Interviewer: The target is the ribosomal silencing factor RsfS: MGPEKLAKIAVAALEDVKGRDIRAFNVRKMTALFDKVIIASGDSNRQVRALANNVCEEVRKAGGKVYSTEGGQAGEWVLVDLGAVVVHVMQPAVRQYYNLEEIWGTPQRPAPRKSPVRKTAASGTGTAARRKAR

The starting binder is: SLARDRRLAKEMIRETERVLRETEKLKLTPEQREKVDKIKKKIGDLRAKFDAGNKEYKLIFHVSFFLYLQAEQILAAAQ

Predicted structure:
Amino acid sequence: MGPEKLAKIAVAALEDVKGRDIRAFNVRKMTALFDKVIIASGDSNRQVRALANNVCEEVRKAGGKVYSTEGGQAGEWVLVDLGAVVVHVMQPAVRQYYNLEEIWGTPQRPAPRKSPVRKTAASGTGTAARRKAR
Amino acid sequence: SLARDRRLAKEMIRETERVLRETEKLKLTPEQREKVDKIKKKIGDLRAKFDAGNKEYKLIFHVSFFLYLQAEQILAAAQ
Repeated sequence: MGPEKLAKIAVAALEDVKGRDIRAFNVRKMTALFDKVIIASGDSNRQVRALANNVCEEVRKAGGKVYSTEGGQAGEWVLVDLGAVVVHVMQPAVRQYYNLEEIWGTPQRPAPRKSPVRKTAASGTGTAARRKAR
Repeated sequence: SLARDRRLAKEMIRETERVLRETEKLKLTPEQREKVDKIKKKIGDLRAKFDAGNKEYKLIFHVSFFLYLQAEQILAAAQ
């Protein structure tokens, strides 16, 4: 399954559970480790977990692979690793504090000079397994 | 694997910290200084979690990656 279709499924799954401020970013110019990042908000611990779970369910239904989830203990932030696509679901306060999307949505022109992680050395054998999912 | 994810998270934190040290060698505007200080706080929080044995290595890596990009943007603008 290509990253575009995978991202569409993930966004639809977030919308189904009333995810807020859903933004999808192409990061292929910034790293070789994955192609897209999706960021969304849930208003409560319960909604954050429900959003992340529905992404996993809908991706699996469509024949995609969920490699892992992290977080969700407190329900403030859950990361879902879909391989070519990475999904962050956060409560608004956490999202504002980290401001991960500043480089794309700021009026300050958030274009970075180069990728922070070299395509070959830092992504070794283990990252290659995730890349095969693309 | 968990071991590779841990290594990548550690490396990403280190790279972000390196870029921040490079910004300290430059004259920053007050706005740039404020942004650097916020990034330093956030990466310090991630470093503390990592050193305390937090195993959310992919989360730590991905957050550090964005902080790295923000720090690099400031470094480029200040040169």

All structures and binding effects here are computed predictions, not measurements.

Is binding diminished in the binder variant with K35Q and Q73L?

Designer: No, predicted binding is about the same, so neither replacement is kept. Leu73 gains contact with target Ile103, to no evident benefit, while position 35 still only grazes target Glu102.

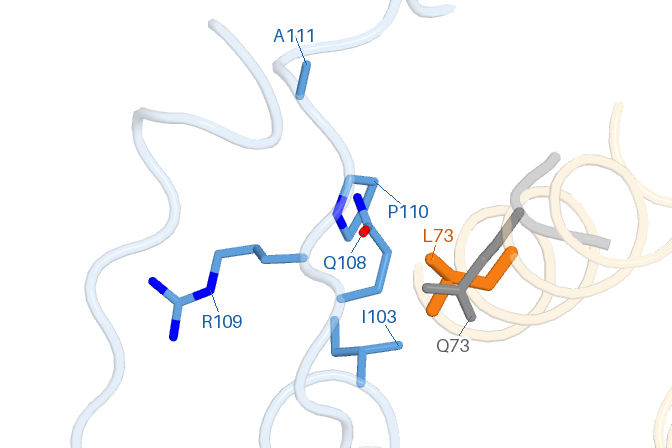
Q73L, with the old side chain gray, the new one orange, and target residues including Ile103 and Pro110 blue. Each close-up shows one of several predicted models, with close polar atoms joined by dashes; the description keeps to bonds found in a majority of the models.

Interviewer: How do K42I and D45E change binding?

Designer: They boost predicted binding, giving the best design so far. Ile42 lies against target Tyr97 and Tyr98 without lysine's hydrogen bonds to their backbone, and the longer Glu45 retains a bond to Tyr97. The binder shifts, and its Lys38 bonds to that tyrosine's backbone. Neither replacement can be credited alone.

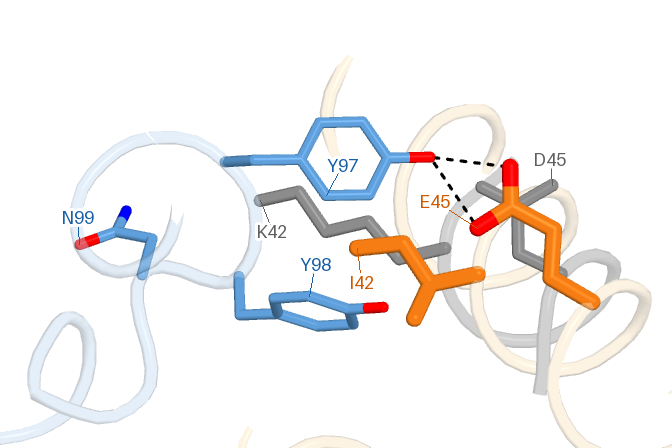
K42I and D45E beside target Tyr97 and Tyr98.

Interviewer: K41I with F61S: keep or toss?

Designer: Either; modelled binding is about level, so the design stays unchanged. Position 41 remains marginal, and Ser61 gives up phenylalanine's contact with target Leu33, which seems dispensable.

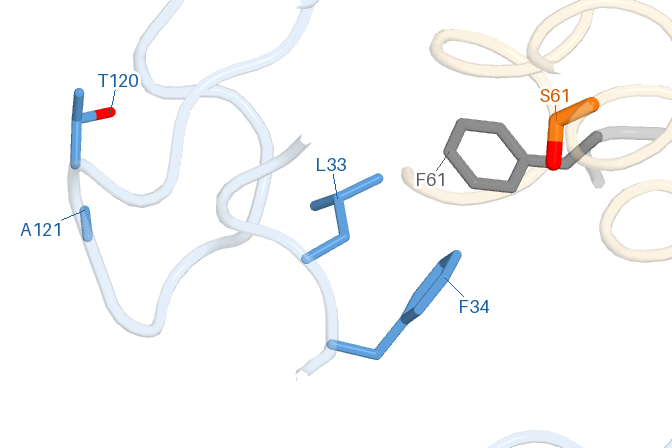
F61S near target Leu33 and Phe34.

Interviewer: Do I42E, K58L and F61A diminish binding?

Designer: Yes, greatly, in the prediction. Leu58 loses lysine's salt bridge to target Asp81 and hydrogen bond to target Ser68, while Glu42 loses contact with target Tyr98. Since removing the binder's Phe61 ring can be tolerated, these losses are the likelier causes.

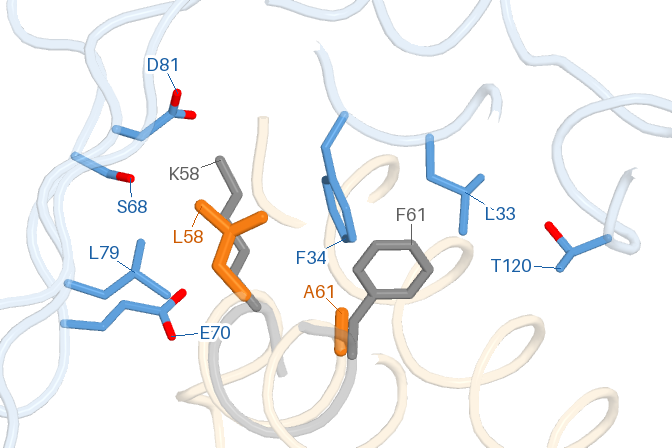
K58L and F61A with target Leu33, Ser68 and Asp81.

Interviewer: What do L8A, K58Y and L59F do to binding?

Designer: They sharply erode predicted binding. Position 8 is peripheral, and Phe59 touches more of the target, but Tyr58 forfeits the bonds to target Ser68, Glu70 and Asp81. That again suggests this acidic patch favors lysine.

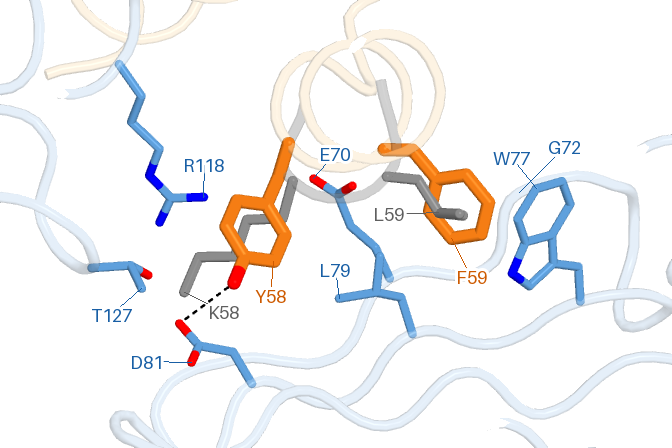
K58Y and L59F with target Glu70, Trp77 and Asp81.

Interviewer: Keep or toss H62F with Q73N?

Designer: Either; expected binding hardly moves, and neither is adopted. Phe62 fills histidine's place among target Phe34, Leu79, Val86 and His88, so another flat ring apparently serves. Asn73 drops contacts with target Pro110 and Pro112.

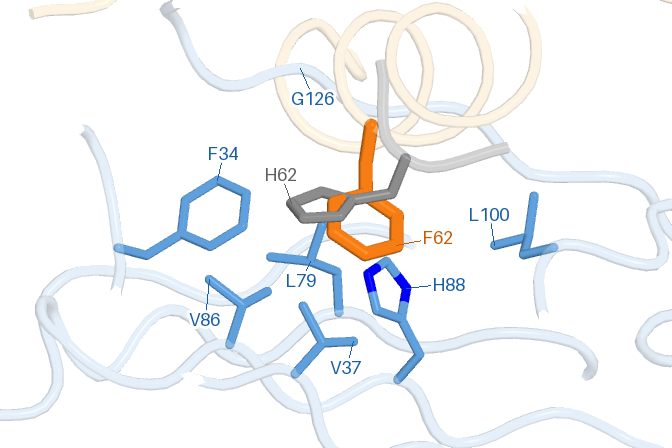
H62F among target Phe34, Leu79, Val86 and His88.

Interviewer: Is binding diminished with K49L and V63F?

Designer: No, it is predicted to hold steady, so the design stands. Leu49 is clear of the target. Phe63 keeps target Tyr98 but loses Trp77 and Leu100, perhaps offset by new contacts elsewhere.

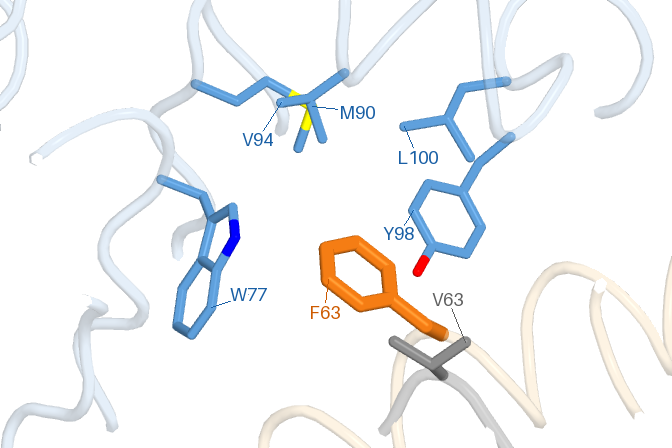
V63F near target Trp77, Tyr98 and Leu100.

Interviewer: Briefly, how do E11F and I42M change binding?

Designer: They weaken modelled binding. Phe11 finds no lasting partner, and Met42 touches the same target tyrosines as isoleucine. The binder shifts and its Lys58 leaves target Leu79, but the contacts offer no clear explanation.

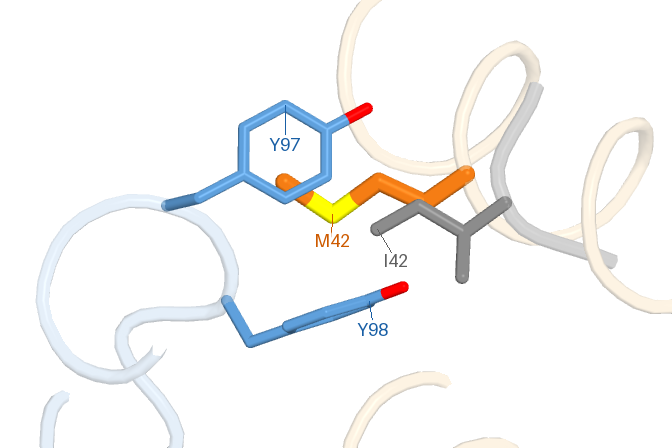
I42M beside target Tyr97 and Tyr98.

Interviewer: R4Q plus L59R: keep or toss?

Designer: Either; predicted binding is similar, and both are left behind. Gln4 loses target Ala129. Arg59 preserves leucine's contacts with target Glu70, Trp77 and Leu79, plausibly through its long hydrocarbon stem, and adds a bond to Trp77's backbone.

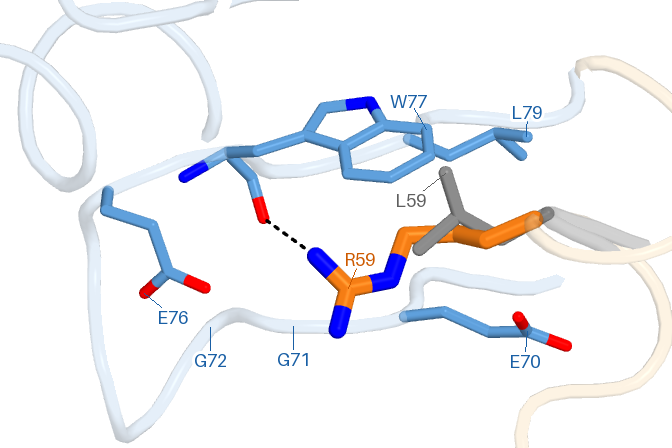
L59R with target Glu70, Trp77 and Leu79.

Interviewer: Does binding suffer in the variant with L8N and F65T?

Designer: Yes, computed binding falls. The small Thr65 loses phenylalanine's hold on target Thr31 and Phe34. That probably matters more than position 8, which has little contact to lose.

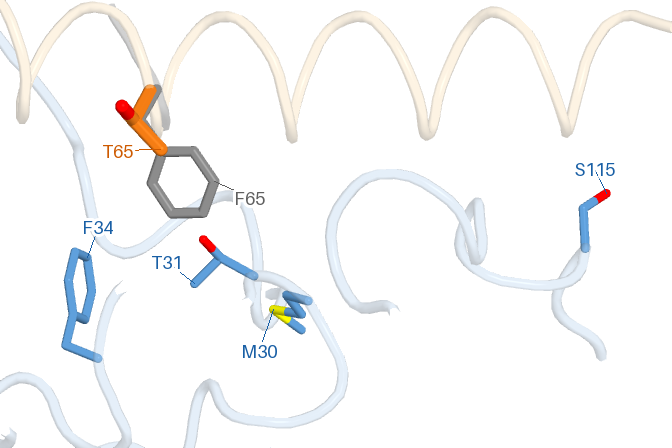
F65T near target Thr31 and Phe34.

Interviewer: How do E45W and F61Q affect binding?

Designer: They erode it severely in the model. Trp45 trades a hydrogen bond to target Tyr97 for contact with Tyr98, and Gln61 scarcely reaches target Leu33. With serine tolerated at 61, position 45 is the stronger suspect.

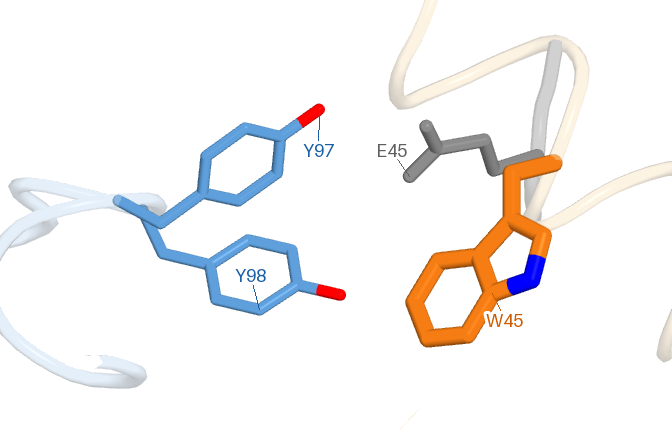
E45W beside target Tyr97 and Tyr98.

Interviewer: H62L and Q70W: keep or toss?

Designer: Toss; predicted binding is far worse. Leu62 no longer reaches target Val86, while Trp70 exchanges a bond to target Asn99's backbone and contact with Ile103 for contact with Glu102. Either replacement could be responsible.

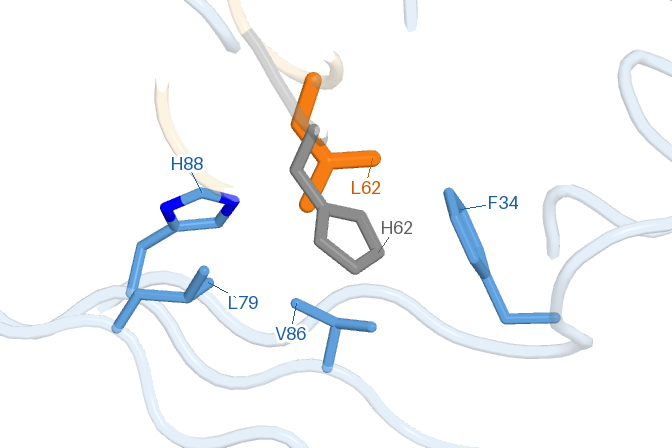
H62L among target Phe34, Leu79, Val86 and His88.

Interviewer: Is binding diminished by K35E, H62Y and Q73L?

Designer: Yes, the predicted loss is large. Glu35 turns a salt bridge with target Glu102 into a meeting of like charges. Tyr62 keeps histidine's neighbors, though its hydroxyl may suit that largely nonpolar pocket poorly. Leu73, tolerated earlier, seems less suspect.

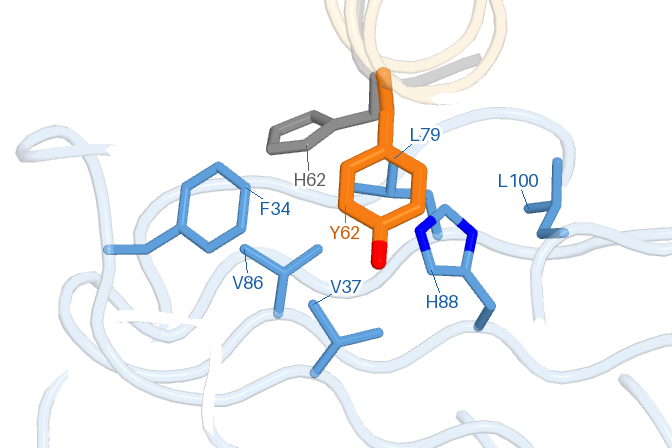
H62Y among target Phe34, Leu79, Val86 and His88.

Interviewer: What is the effect of M12L with Q73V?

Designer: They leave expected binding about as is, and are not kept. Leu12 only brushes the target, and Val73 loses target Pro110 and Pro112, again suggesting those contacts contribute little.

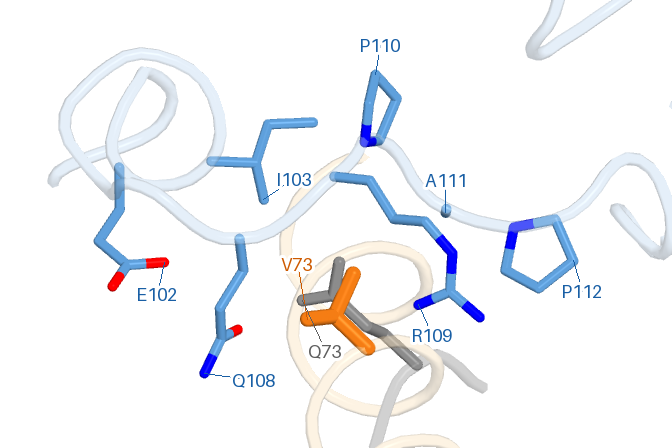
Q73V near target Gln108, Pro110 and Pro112.

Interviewer: Keep or toss H62T with F66W?

Designer: Toss; modelled binding worsens greatly. Of histidine's partners, Thr62 retains only target His88. The bulkier Trp66 gains target Trp77 and His88 but loses Val37, and binder Gln70 loses its bond to target Asn99. An underfilled pocket beside a crowded one may be the cause.

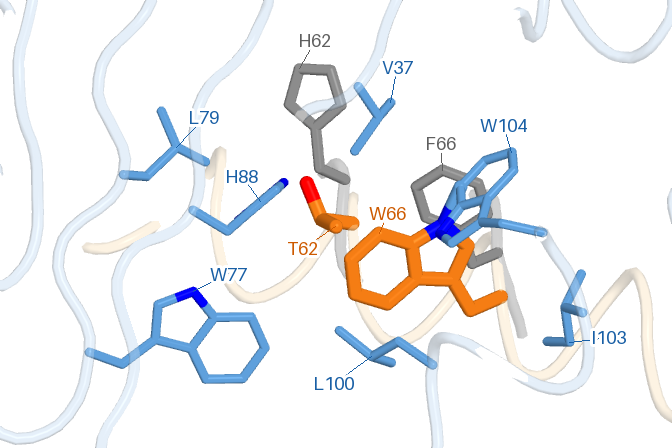
H62T and F66W with target Val37, Trp77 and His88.

Interviewer: Do F61N and F65H diminish binding?

Designer: Yes, predicted binding drops. Asn61 lets go of target Leu33, and His65 moves onto it, leaving target Thr31 and Phe34. Like threonine, histidine may offer too little nonpolar surface at 65.

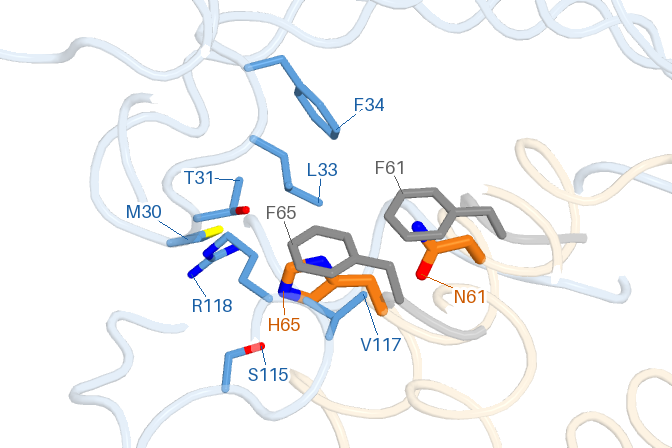
F61N and F65H near target Thr31, Leu33 and Phe34.

Interviewer: How do M12H and F65W change binding?

Designer: They boost computed binding, making this the best design so far. Trp65 keeps target Thr31 and Phe34 and extends to Val27, Met30 and Val37. His12 has no lasting contact, so the larger ring covering this hydrophobic patch is the likely, though not isolated, cause.

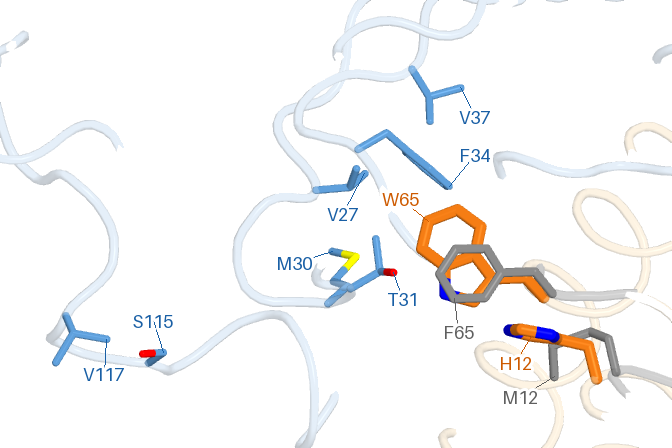
M12H and F65W with target Val27, Met30, Phe34 and Val37.

Interviewer: V63M with L69Q: keep or toss?

Designer: Either; predicted binding is much the same, so neither carries forward. Met63 keeps target Trp77 and Tyr98 but loses Leu100. Gln69 stays against target Ile103 and adds a hydrogen bond to Trp104, without net gain.

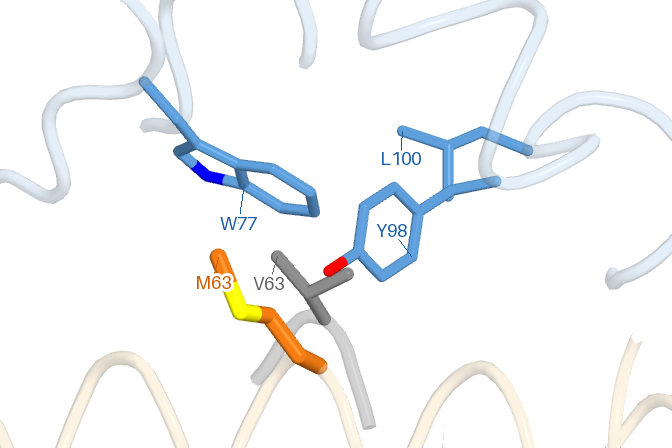
V63M near target Trp77, Tyr98 and Leu100.

Interviewer: Is binding diminished with H12Q, I42K and V63P?

Designer: No, it is predicted to be enhanced, and all three are kept. Gln12 stays off the target, the restored Lys42 bonds to target Tyr97's backbone, and the compact Pro63 rests against target Trp77 and Tyr98. The binder shifts, bringing its Phe66 onto target Trp77 and Ile103 and its Leu67 onto target Tyr98. This repacking may explain the gain, but no single replacement earns the credit.

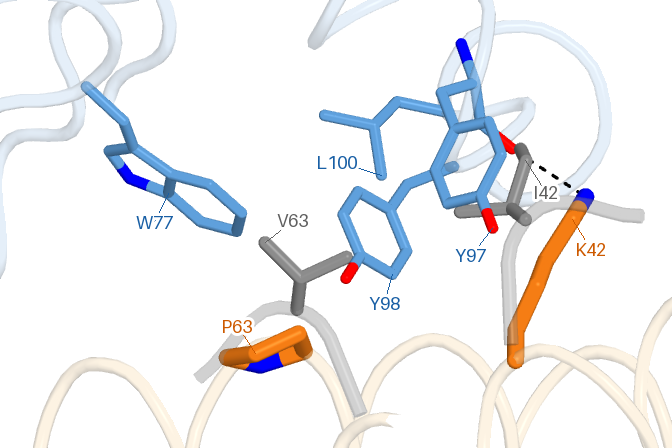
I42K and V63P with target Trp77, Tyr97 and Tyr98.

Interviewer: Which design is best overall?

Designer: That variant, which is predicted to bind far better than the start. It carries M12Q, D45E, V63P and F65W: SLARDRRLAKEQIRETERVLRETEKLKLTPEQREKVDKIKKKIGELRAKFDAGNKEYKLIFHPSWFLYLQAEQILAAAQ

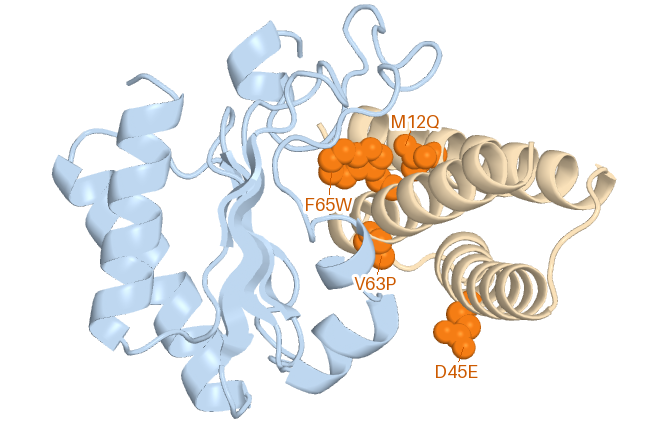
The final complex, target pale blue and binder pale orange, with side chains that differ from the start as orange spheres.

Interviewer: What does this target want from a binder?

Designer: The predictions favor a largely nonpolar face on the binder's third helix: tryptophan at 65 over target Phe34 and Val37, histidine or phenylalanine at 62, phenylalanine at 66, and a nonpolar residue such as proline at 63. Around it they favor polar anchors, with binder Lys58 meeting target Asp81, binder Glu45 meeting target Tyr97, and probably binder Lys35 meeting target Glu102. Lysine and isoleucine at 42 each appear in improved variants, while 61 and 73 look permissive.

They disfavor replacing the binder's Lys58, reversing the charge at 35, putting tryptophan at 45, removing the ring at 62, or making 65 smaller and more polar. Because the replacements come in groups, each of these preferences is an inference.